# Substitutions in a minibinder for a foamy virus integrase

The surface covered by the binder lay on the integrase catalytic domain of the feline foamy virus Pro-Pol polyprotein. It was largely helical, with adjoining strands and loops, and mixed hydrophobic side chains with polar and basic ones. The binder had 63 residues and three helices.

Target sequence: HPTKPFDKFYMDYIGPLPPSEGYVHVLVVVDAATGFTWLYPTKAQTSKATIKVLNHLTGLAIPKVLHSDQGSAFTSEEFAQWAKERNIQLEFSTPYHPQSSGKVERKNSEIKKLLTKLLVGRPLKWYNLISSVQLALNNTHVVSTKYTPHQLMFGID

Starting binder: MTLKEYLEFEKEFTDDGAQGILDYNKEALKSLKEEKKETKDKELKKIIEKLIKAAKKIIKVME

Folding the sequences together gives this model.
Amino acid sequence: HPTKPFDKFYMDYIGPLPPSEGYVHVLVVVDAATGFTWLYPTKAQTSKATIKVLNHLTGLAIPKVLHSDQGSAFTSEEFAQWAKERNIQLEFSTPYHPQSSGKVERKNSEIKKLLTKLLVGRPLKWYNLISSVQLALNNTHVVSTKYTPHQLMFGID
Amino acid sequence: MTLKEYLEFEKEFTDDGAQGILDYNKEALKSLKEEKKETKDKELKKIIEKLIKAAKKIIKVME
Repeated sequence: HPTKPFDKFYMDYIGPLPPSEGYVHVLVVVDAATGFTWLYPTKAQTSKATIKVLNHLTGLAIPKVLHSDQGSAFTSEEFAQWAKERNIQLEFSTPYHPQSSGKVERKNSEIKKLLTKLLVGRPLKWYNLISSVQLALNNTHVVSTKYTPHQLMFGID
Repeated sequence: MTLKEYLEFEKEFTDDGAQGILDYNKEALKSLKEEKKETKDKELKKIIEKLIKAAKKIIKVME
């Protein structure tokens, strides 16, 4: 249903990952309309860590809806109050029914597969790779369009 | 919003700011180039090539 950038974000955590610069998780945020993906390393999978990231990210724009699974980072009273103060609707998927979070799960799977391939038998530091992974994801054409997620989100350079 | 403008937004959330973004991507680029030489997996090599291109673009924008 979302038809515009910044209307709805999907979010989910991946991890734990091998420690890199003290980080063990990545918060994945995907814009529903454009497929634009943000990757933020975190040291914990908590509401406080999530709020810290989202306070930064919403400097671009405040979404109408945040969609996530029912993980404790997203279902806490602290997180609900944070969202309420900003007029953001929280939307939750149900366990074992991933269709409502399918874009984030596919993005998570792609990112995890990528990191696993880079890390198996190799001493690559994934924290150093995060920005290039994000740029590569956002500058690869979506199969159904001739535009990249970056172009759909921010316009053509 | 250009890539440069976006990275200026992200540097405010990055440890060591713009220098941090630059340093991490320079280290990433070095590591990715070495891994490209050693890997025999064709799919992984294509992924690494995309990441090399991305890291180079970030470095160019931020330097």

All structures and outcomes here came from computation, and no affinity was measured. Each mutant was compared with the parent sequence, the best design up to that point, and its substitutions were kept only if it improved on that parent.

## 1. Thr2His + Ala28Tyr

Binder Thr2, in the opening loop, grazed target His150 and Asp157, while Ala28 in helix 2 rested against target Asn128. Predicted affinity decreased sharply. The mutant could not be placed reliably on the target. Tyrosine may have been too bulky for the alanine site, although His2 could also have contributed.

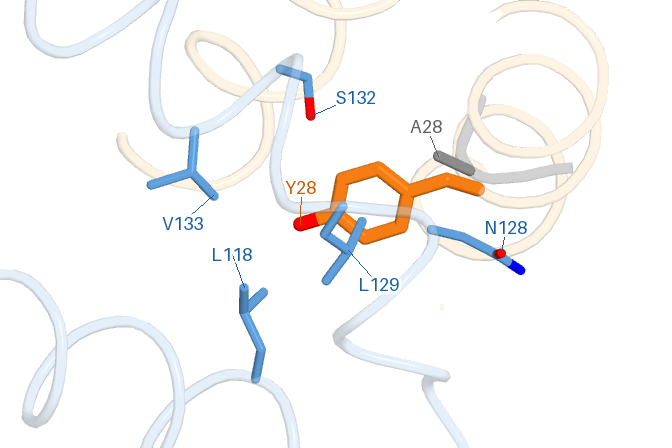
Ala28Tyr laid onto the parent pose near target Asn128, Leu129 and Ser132, with the old side chain gray, the new one orange and target residues blue. In every panel, a dashed line is a polar contact in that particular model; the text counts only contacts that most of the models share.

## 2. Phe9His + Glu27Phe

In helix 1, binder Phe9 lay against target His56, Leu57, Gly59 and Leu60; in helix 2, Glu27 hydrogen-bonded to target Asn128. The calculation strongly disfavored the pair and found no dependable binding mode. Histidine was probably too polar for the leucine-lined patch, and phenylalanine could not supply the glutamate's hydrogen bond.

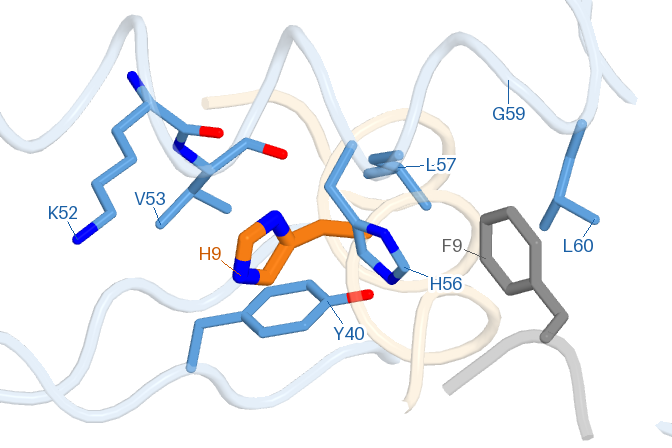
Phe9His laid onto the parent pose beside target His56, Leu57, Gly59 and Leu60.

## 3. Ala28Val + Leu44Trp

Binder Ala28 contacted target Asn128, and Leu44 in helix 3 leaned on target Lys117. The combination was computed to be unfavorable. Val28 met target Leu129, Ser132 and Val133, and Trp44 spread over Lys113, Leu114 and Lys117, but binder Glu43 lost its salt bridge to Lys117. The added bulk may have displaced the helices.

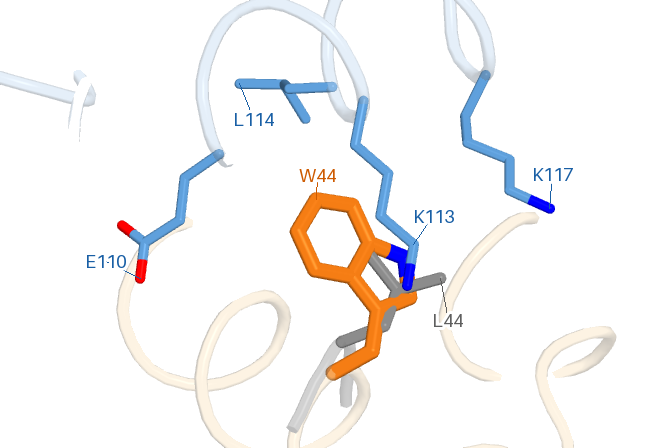
Leu44Trp near target Lys113, Leu114 and Lys117, with the parent laid onto the new pose.

## 4. Leu32Trp + Thr39Asp

Binder Leu32 in helix 2 packed against target Leu129, and loop residue Thr39 brushed target Arg122. Predicted affinity decreased. Trp32 additionally reached target Val133, while Asp39 found no lasting partner. Binder Ala28 lost contact with target Asn128, as did Glu43 and Leu44 with target Lys117, suggesting that the large indole pushed its neighbors away.

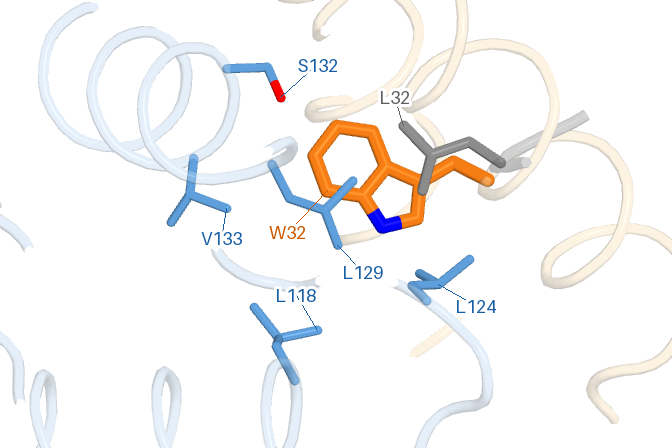
Leu32Trp beside target Leu129 and Val133.

## 5. Lys50Leu + Ile58Thr

In helix 3, binder Lys50 only skimmed target Thr140, whereas Ile58 sat against target Ser131 and Leu135. This mutant was disfavored by the calculation. Leu50 had no persistent contact, and Thr58 hardly reached Leu135. The smaller, more polar threonine probably gave up useful hydrophobic packing.

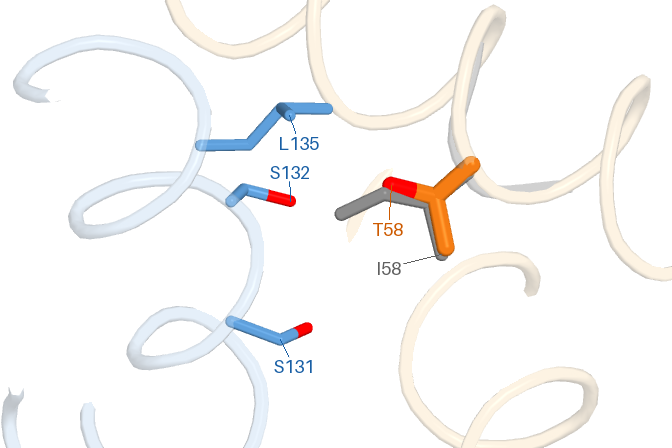
Ile58Thr near target Ser131, Ser132 and Leu135.

## 6. Glu10Pro + Glu35Ser

Binder Glu10 in helix 1 hydrogen-bonded to target Tyr40 and His56, and Glu35 in helix 2 formed a salt bridge with target Arg122. The substitutions were computed to be highly unfavorable, leaving no trustworthy model of the complex. Proline lacks the amide hydrogen a helix needs and serine has no charge, so either could have been responsible.

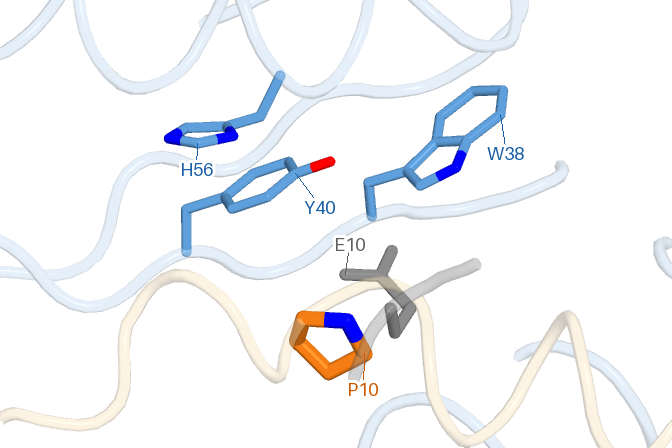
Glu10Pro near target Trp38, Tyr40 and His56.

## 7. Ser31Asp + Lys50Arg

Binder Ser31 in helix 2 made glancing contact with target Leu124, as Lys50 did with target Thr140. Predicted affinity increased, and this mutant became the parent sequence. Arg50 hydrogen-bonded to Thr140, plausibly through the greater reach of its guanidinium group. Asp31 only brushed target Leu124 and Lys125, but its charge may have suited this basic loop, where binder Glu38 gained a salt bridge to Arg122.

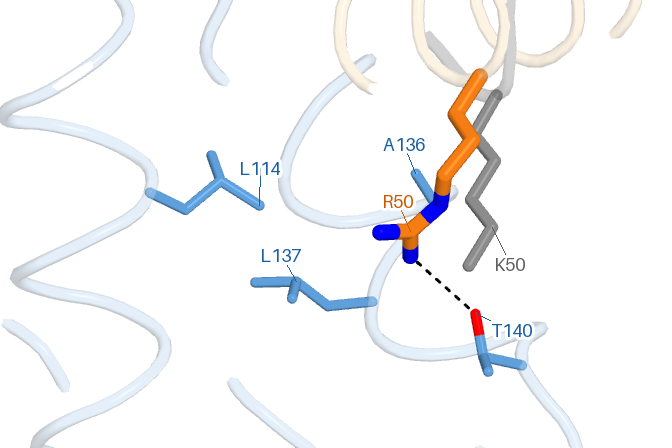
Lys50Arg near target Ala136, Leu137 and Thr140.

## 8. Phe13Glu + Asn25Ser

Binder Phe13 in helix 1 nestled among target Tyr40, Lys52, Val53 and His56. Asn25 in helix 2 hydrogen-bonded to target Ser131 and Ser132. Predicted affinity fell steeply, and no reliable pose emerged. A carboxylate was probably a poor replacement for the packed ring, and serine may have been too short to preserve the hydrogen bonds.

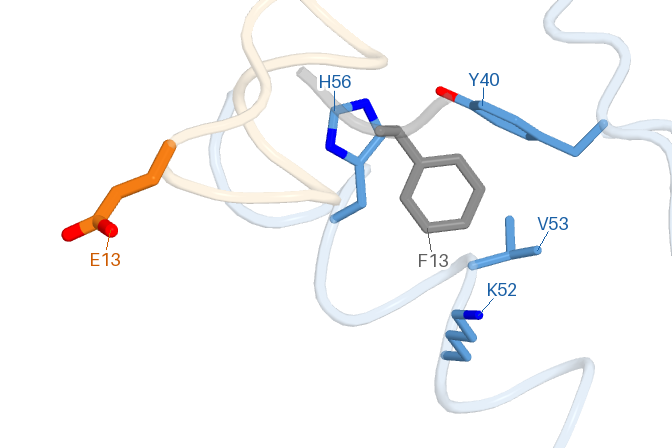
Phe13Glu laid onto the parent pose among target Tyr40, Lys52, Val53 and His56.

## 9. Glu12Gly + Tyr24Arg

Binder Glu12 in helix 1 had no regular target partner, while Tyr24 in helix 2 lay on target Tyr127 and Asn128. The calculation favored the pair, and both substitutions were carried forward. Arg24 packed against the same residues, and Gly12 remained out of contact. Arginine can stack on aromatic rings, but the contacts did not explain the gain.

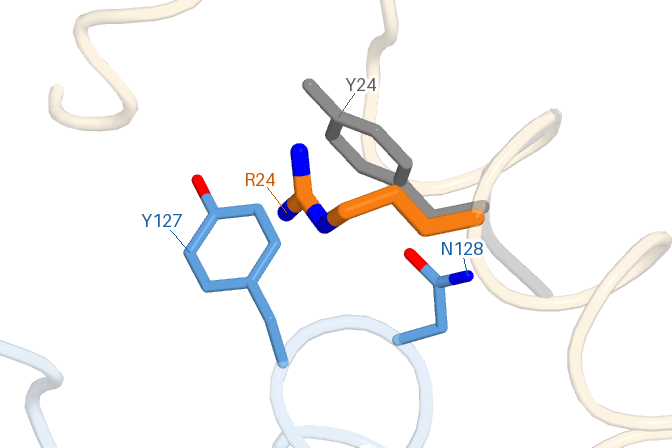
Tyr24Arg beside target Tyr127 and Asn128.

## 10. Phe13Glu + Asn25His

Binder Phe13 still occupied the site around target Tyr40 and Val53, and Asn25 still bonded to target Ser131 and Ser132. The result was a large decrease in predicted affinity. Glu13 left its site and merely grazed target Tyr23 and Tyr127, His25 made no hydrogen bonds to the serines, and binder Tyr6 lost its hold on target Phe36, Trp38 and Phe154. The ring at 13 probably helped seat helix 1, though Phe13Glu was never tested alone.

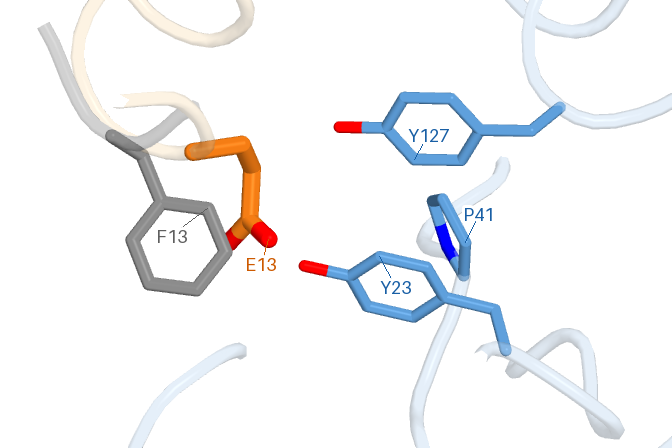
Phe13Glu near target Tyr23, Pro41 and Tyr127, with the parent laid onto the new pose.

## 11. Leu3Phe + Glu38Tyr

Binder Leu3 in helix 1 touched target Leu135, and Glu38 in helix 2 paired with target Arg122. These substitutions were computed to be unfavorable. Phe3 added contact with target His150, but Tyr38 could only pack against Arg122, and binder Asn25 lost its hydrogen bond to target Ser131. The extra packing apparently did not repay the polar losses.

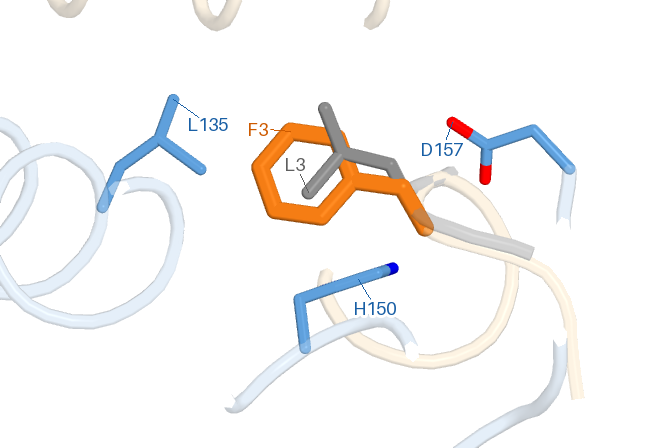
Leu3Phe near target Leu135, His150 and Asp157.

## 12. Glu35Lys + Ile48Tyr

Binder Glu35 lay against target Leu124 and formed its salt bridge with Arg122; Ile48 in helix 3 scarcely reached target Leu118. Predicted affinity went down. Tyr48 packed on Leu118, but Lys35 brought positive charge close to Arg122, and binder Asp41 lost a salt bridge to target Lys117. Repulsion was a likely contributor.

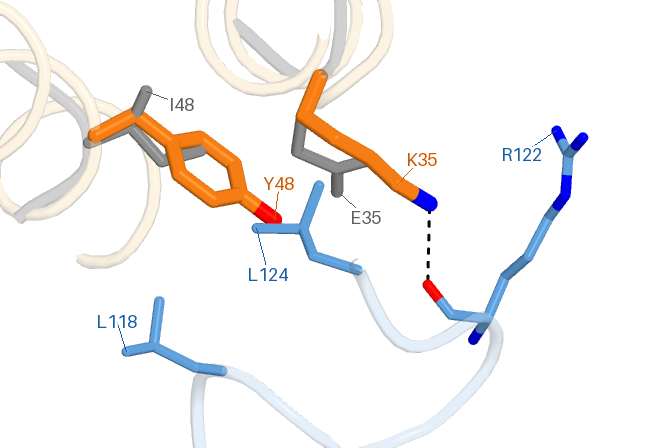
Glu35Lys + Ile48Tyr near target Leu118, Arg122 and Leu124.

## 13. Lys11Ser + Phe13Tyr

Binder Lys11 in helix 1 made no sustained target contact, and Phe13 packed against target Tyr40, Lys52, Val53 and His56. The mutant was computed to be favorable and became the parent sequence. Tyr13 kept most of that packing and hydrogen-bonded to the backbone of target Pro41, while Ser11 stayed clear of the target. Binder Phe9 and Thr39 gained hydrogen bonds to target His56 and Arg122, respectively, although Glu10 and Asn25 lost theirs to target His56 and Ser132. Adding a hydroxyl without sacrificing the ring was the likeliest benefit.

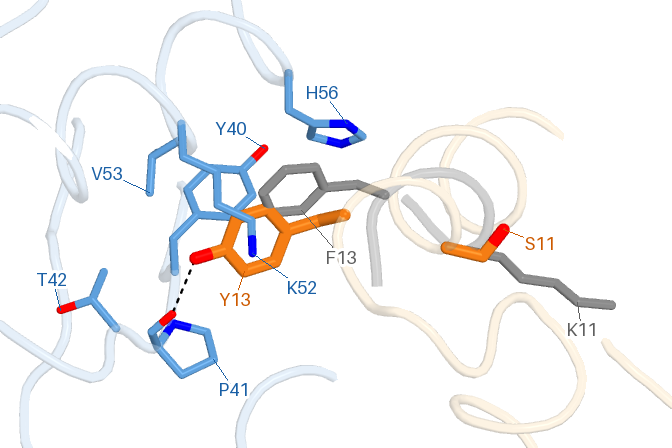
Lys11Ser + Phe13Tyr, shown with target Tyr40, Pro41, Val53 and His56.

## 14. Glu35Arg + Ala55Leu

Binder Glu35 was paired with target Arg122, and Ala55 in helix 3 lightly touched target Ser132. The calculation disfavored this mutant. Leu55 packed against Ser132 and Arg35 hydrogen-bonded to the backbone of target Leu118, yet Arg35 also sat near the like charge of Arg122, which lost its contacts with binder Thr39 and Leu44. Together with the serine and lysine mutants, this suggested that position 35 needed an acid.

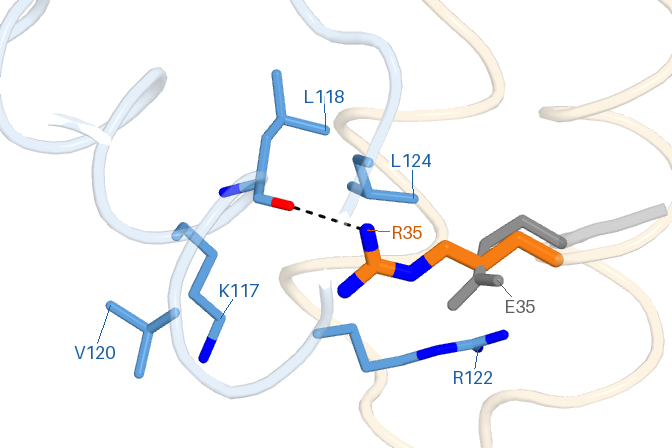
Glu35Arg near target Leu118, Arg122 and Leu124.

## 15. Glu43Leu + Ala55Ser

In helix 3, binder Glu43 formed a salt bridge with target Lys117, and Ala55 grazed target Ser132. Predicted affinity was essentially unchanged, so the parent sequence was retained. Leu43 made only slight contact with Lys117, and Ser55 behaved much like alanine. The salt bridge seemed dispensable here, perhaps because binder Asp41 could also pair with that lysine.

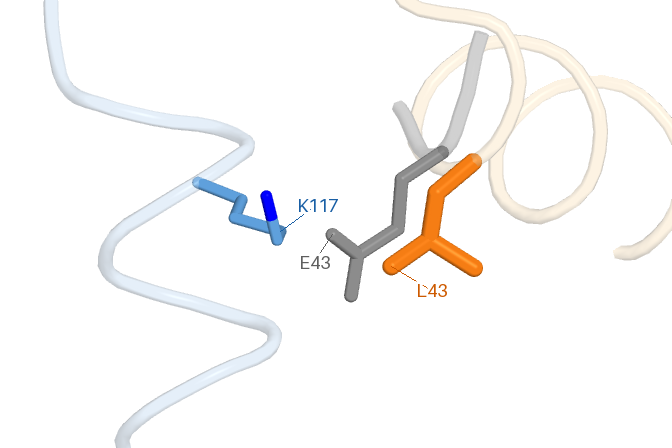
Glu43Leu beside target Lys117.

## 16. Arg24Trp + Ile47Leu

Binder Arg24 rested on target Tyr127 and Asn128, and Ile47 in helix 3 on target Leu114 and Lys117. Predicted affinity decreased greatly. Trp24 kept the same partners, while Leu47 exchanged Lys117 for Leu118. Farther away, binder Tyr13 lost contact with target Pro41, and Phe9 its backbone hydrogen bond to target His56. A shift of the whole binder may have been involved, but the local contacts did not account for so large a loss.

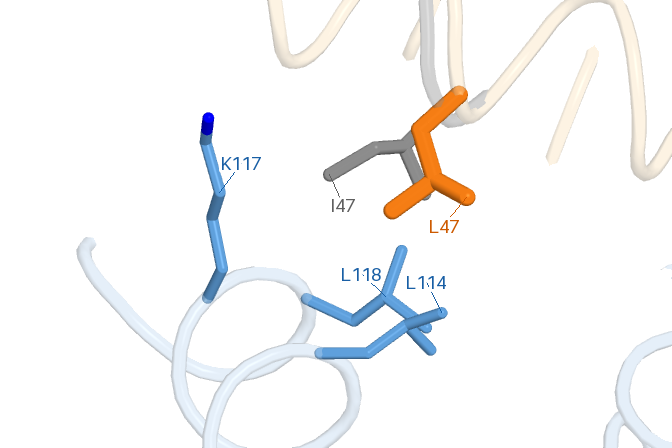
Ile47Leu near target Leu114, Lys117 and Leu118.

## The final design and what the target prefers

Mutant 13 was the best design overall, carrying Lys11Ser + Glu12Gly + Phe13Tyr + Tyr24Arg + Ser31Asp + Lys50Arg. Its interface was modelled with confidence, and its predicted affinity was far above that of the starting binder.

Final binder: MTLKEYLEFESGYTDDGAQGILDRNKEALKDLKEEKKETKDKELKKIIERLIKAAKKIIKVME

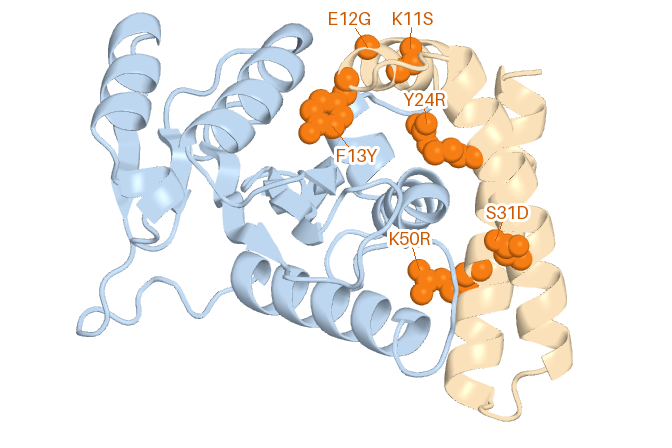
The final complex, with the target pale blue, the binder pale orange and side chains that differ from the start as orange spheres.

Because substitutions came in pairs, preferences at single positions remained inferences. The predictions favored aromatic side chains along helix 1: Tyr6 against target Phe36, Trp38 and Phe154, Phe9 against Leu57 and Leu60, and Tyr13 between Tyr40 and Val53, bonded to the Pro41 backbone. Aliphatic binder residues Leu32, Leu44, Ile47, Leu51 and Ile58 covered the helical surface around target Leu114, Leu118, Leu129, Val133 and Leu135, with a small alanine at 28.

Among polar contacts, the predictions favored binder Glu10 at target Tyr40, Arg24 at Tyr127, Arg50 at Thr140, and acids facing the basic patch, above all Glu35 at Arg122. They disfavored mutants with positive charge at 35, a carboxylate at 13, histidine at 9, proline at 10 or threonine at 58. Extra bulk at 28, 32 or 44 was likewise disfavored, even where it added contacts.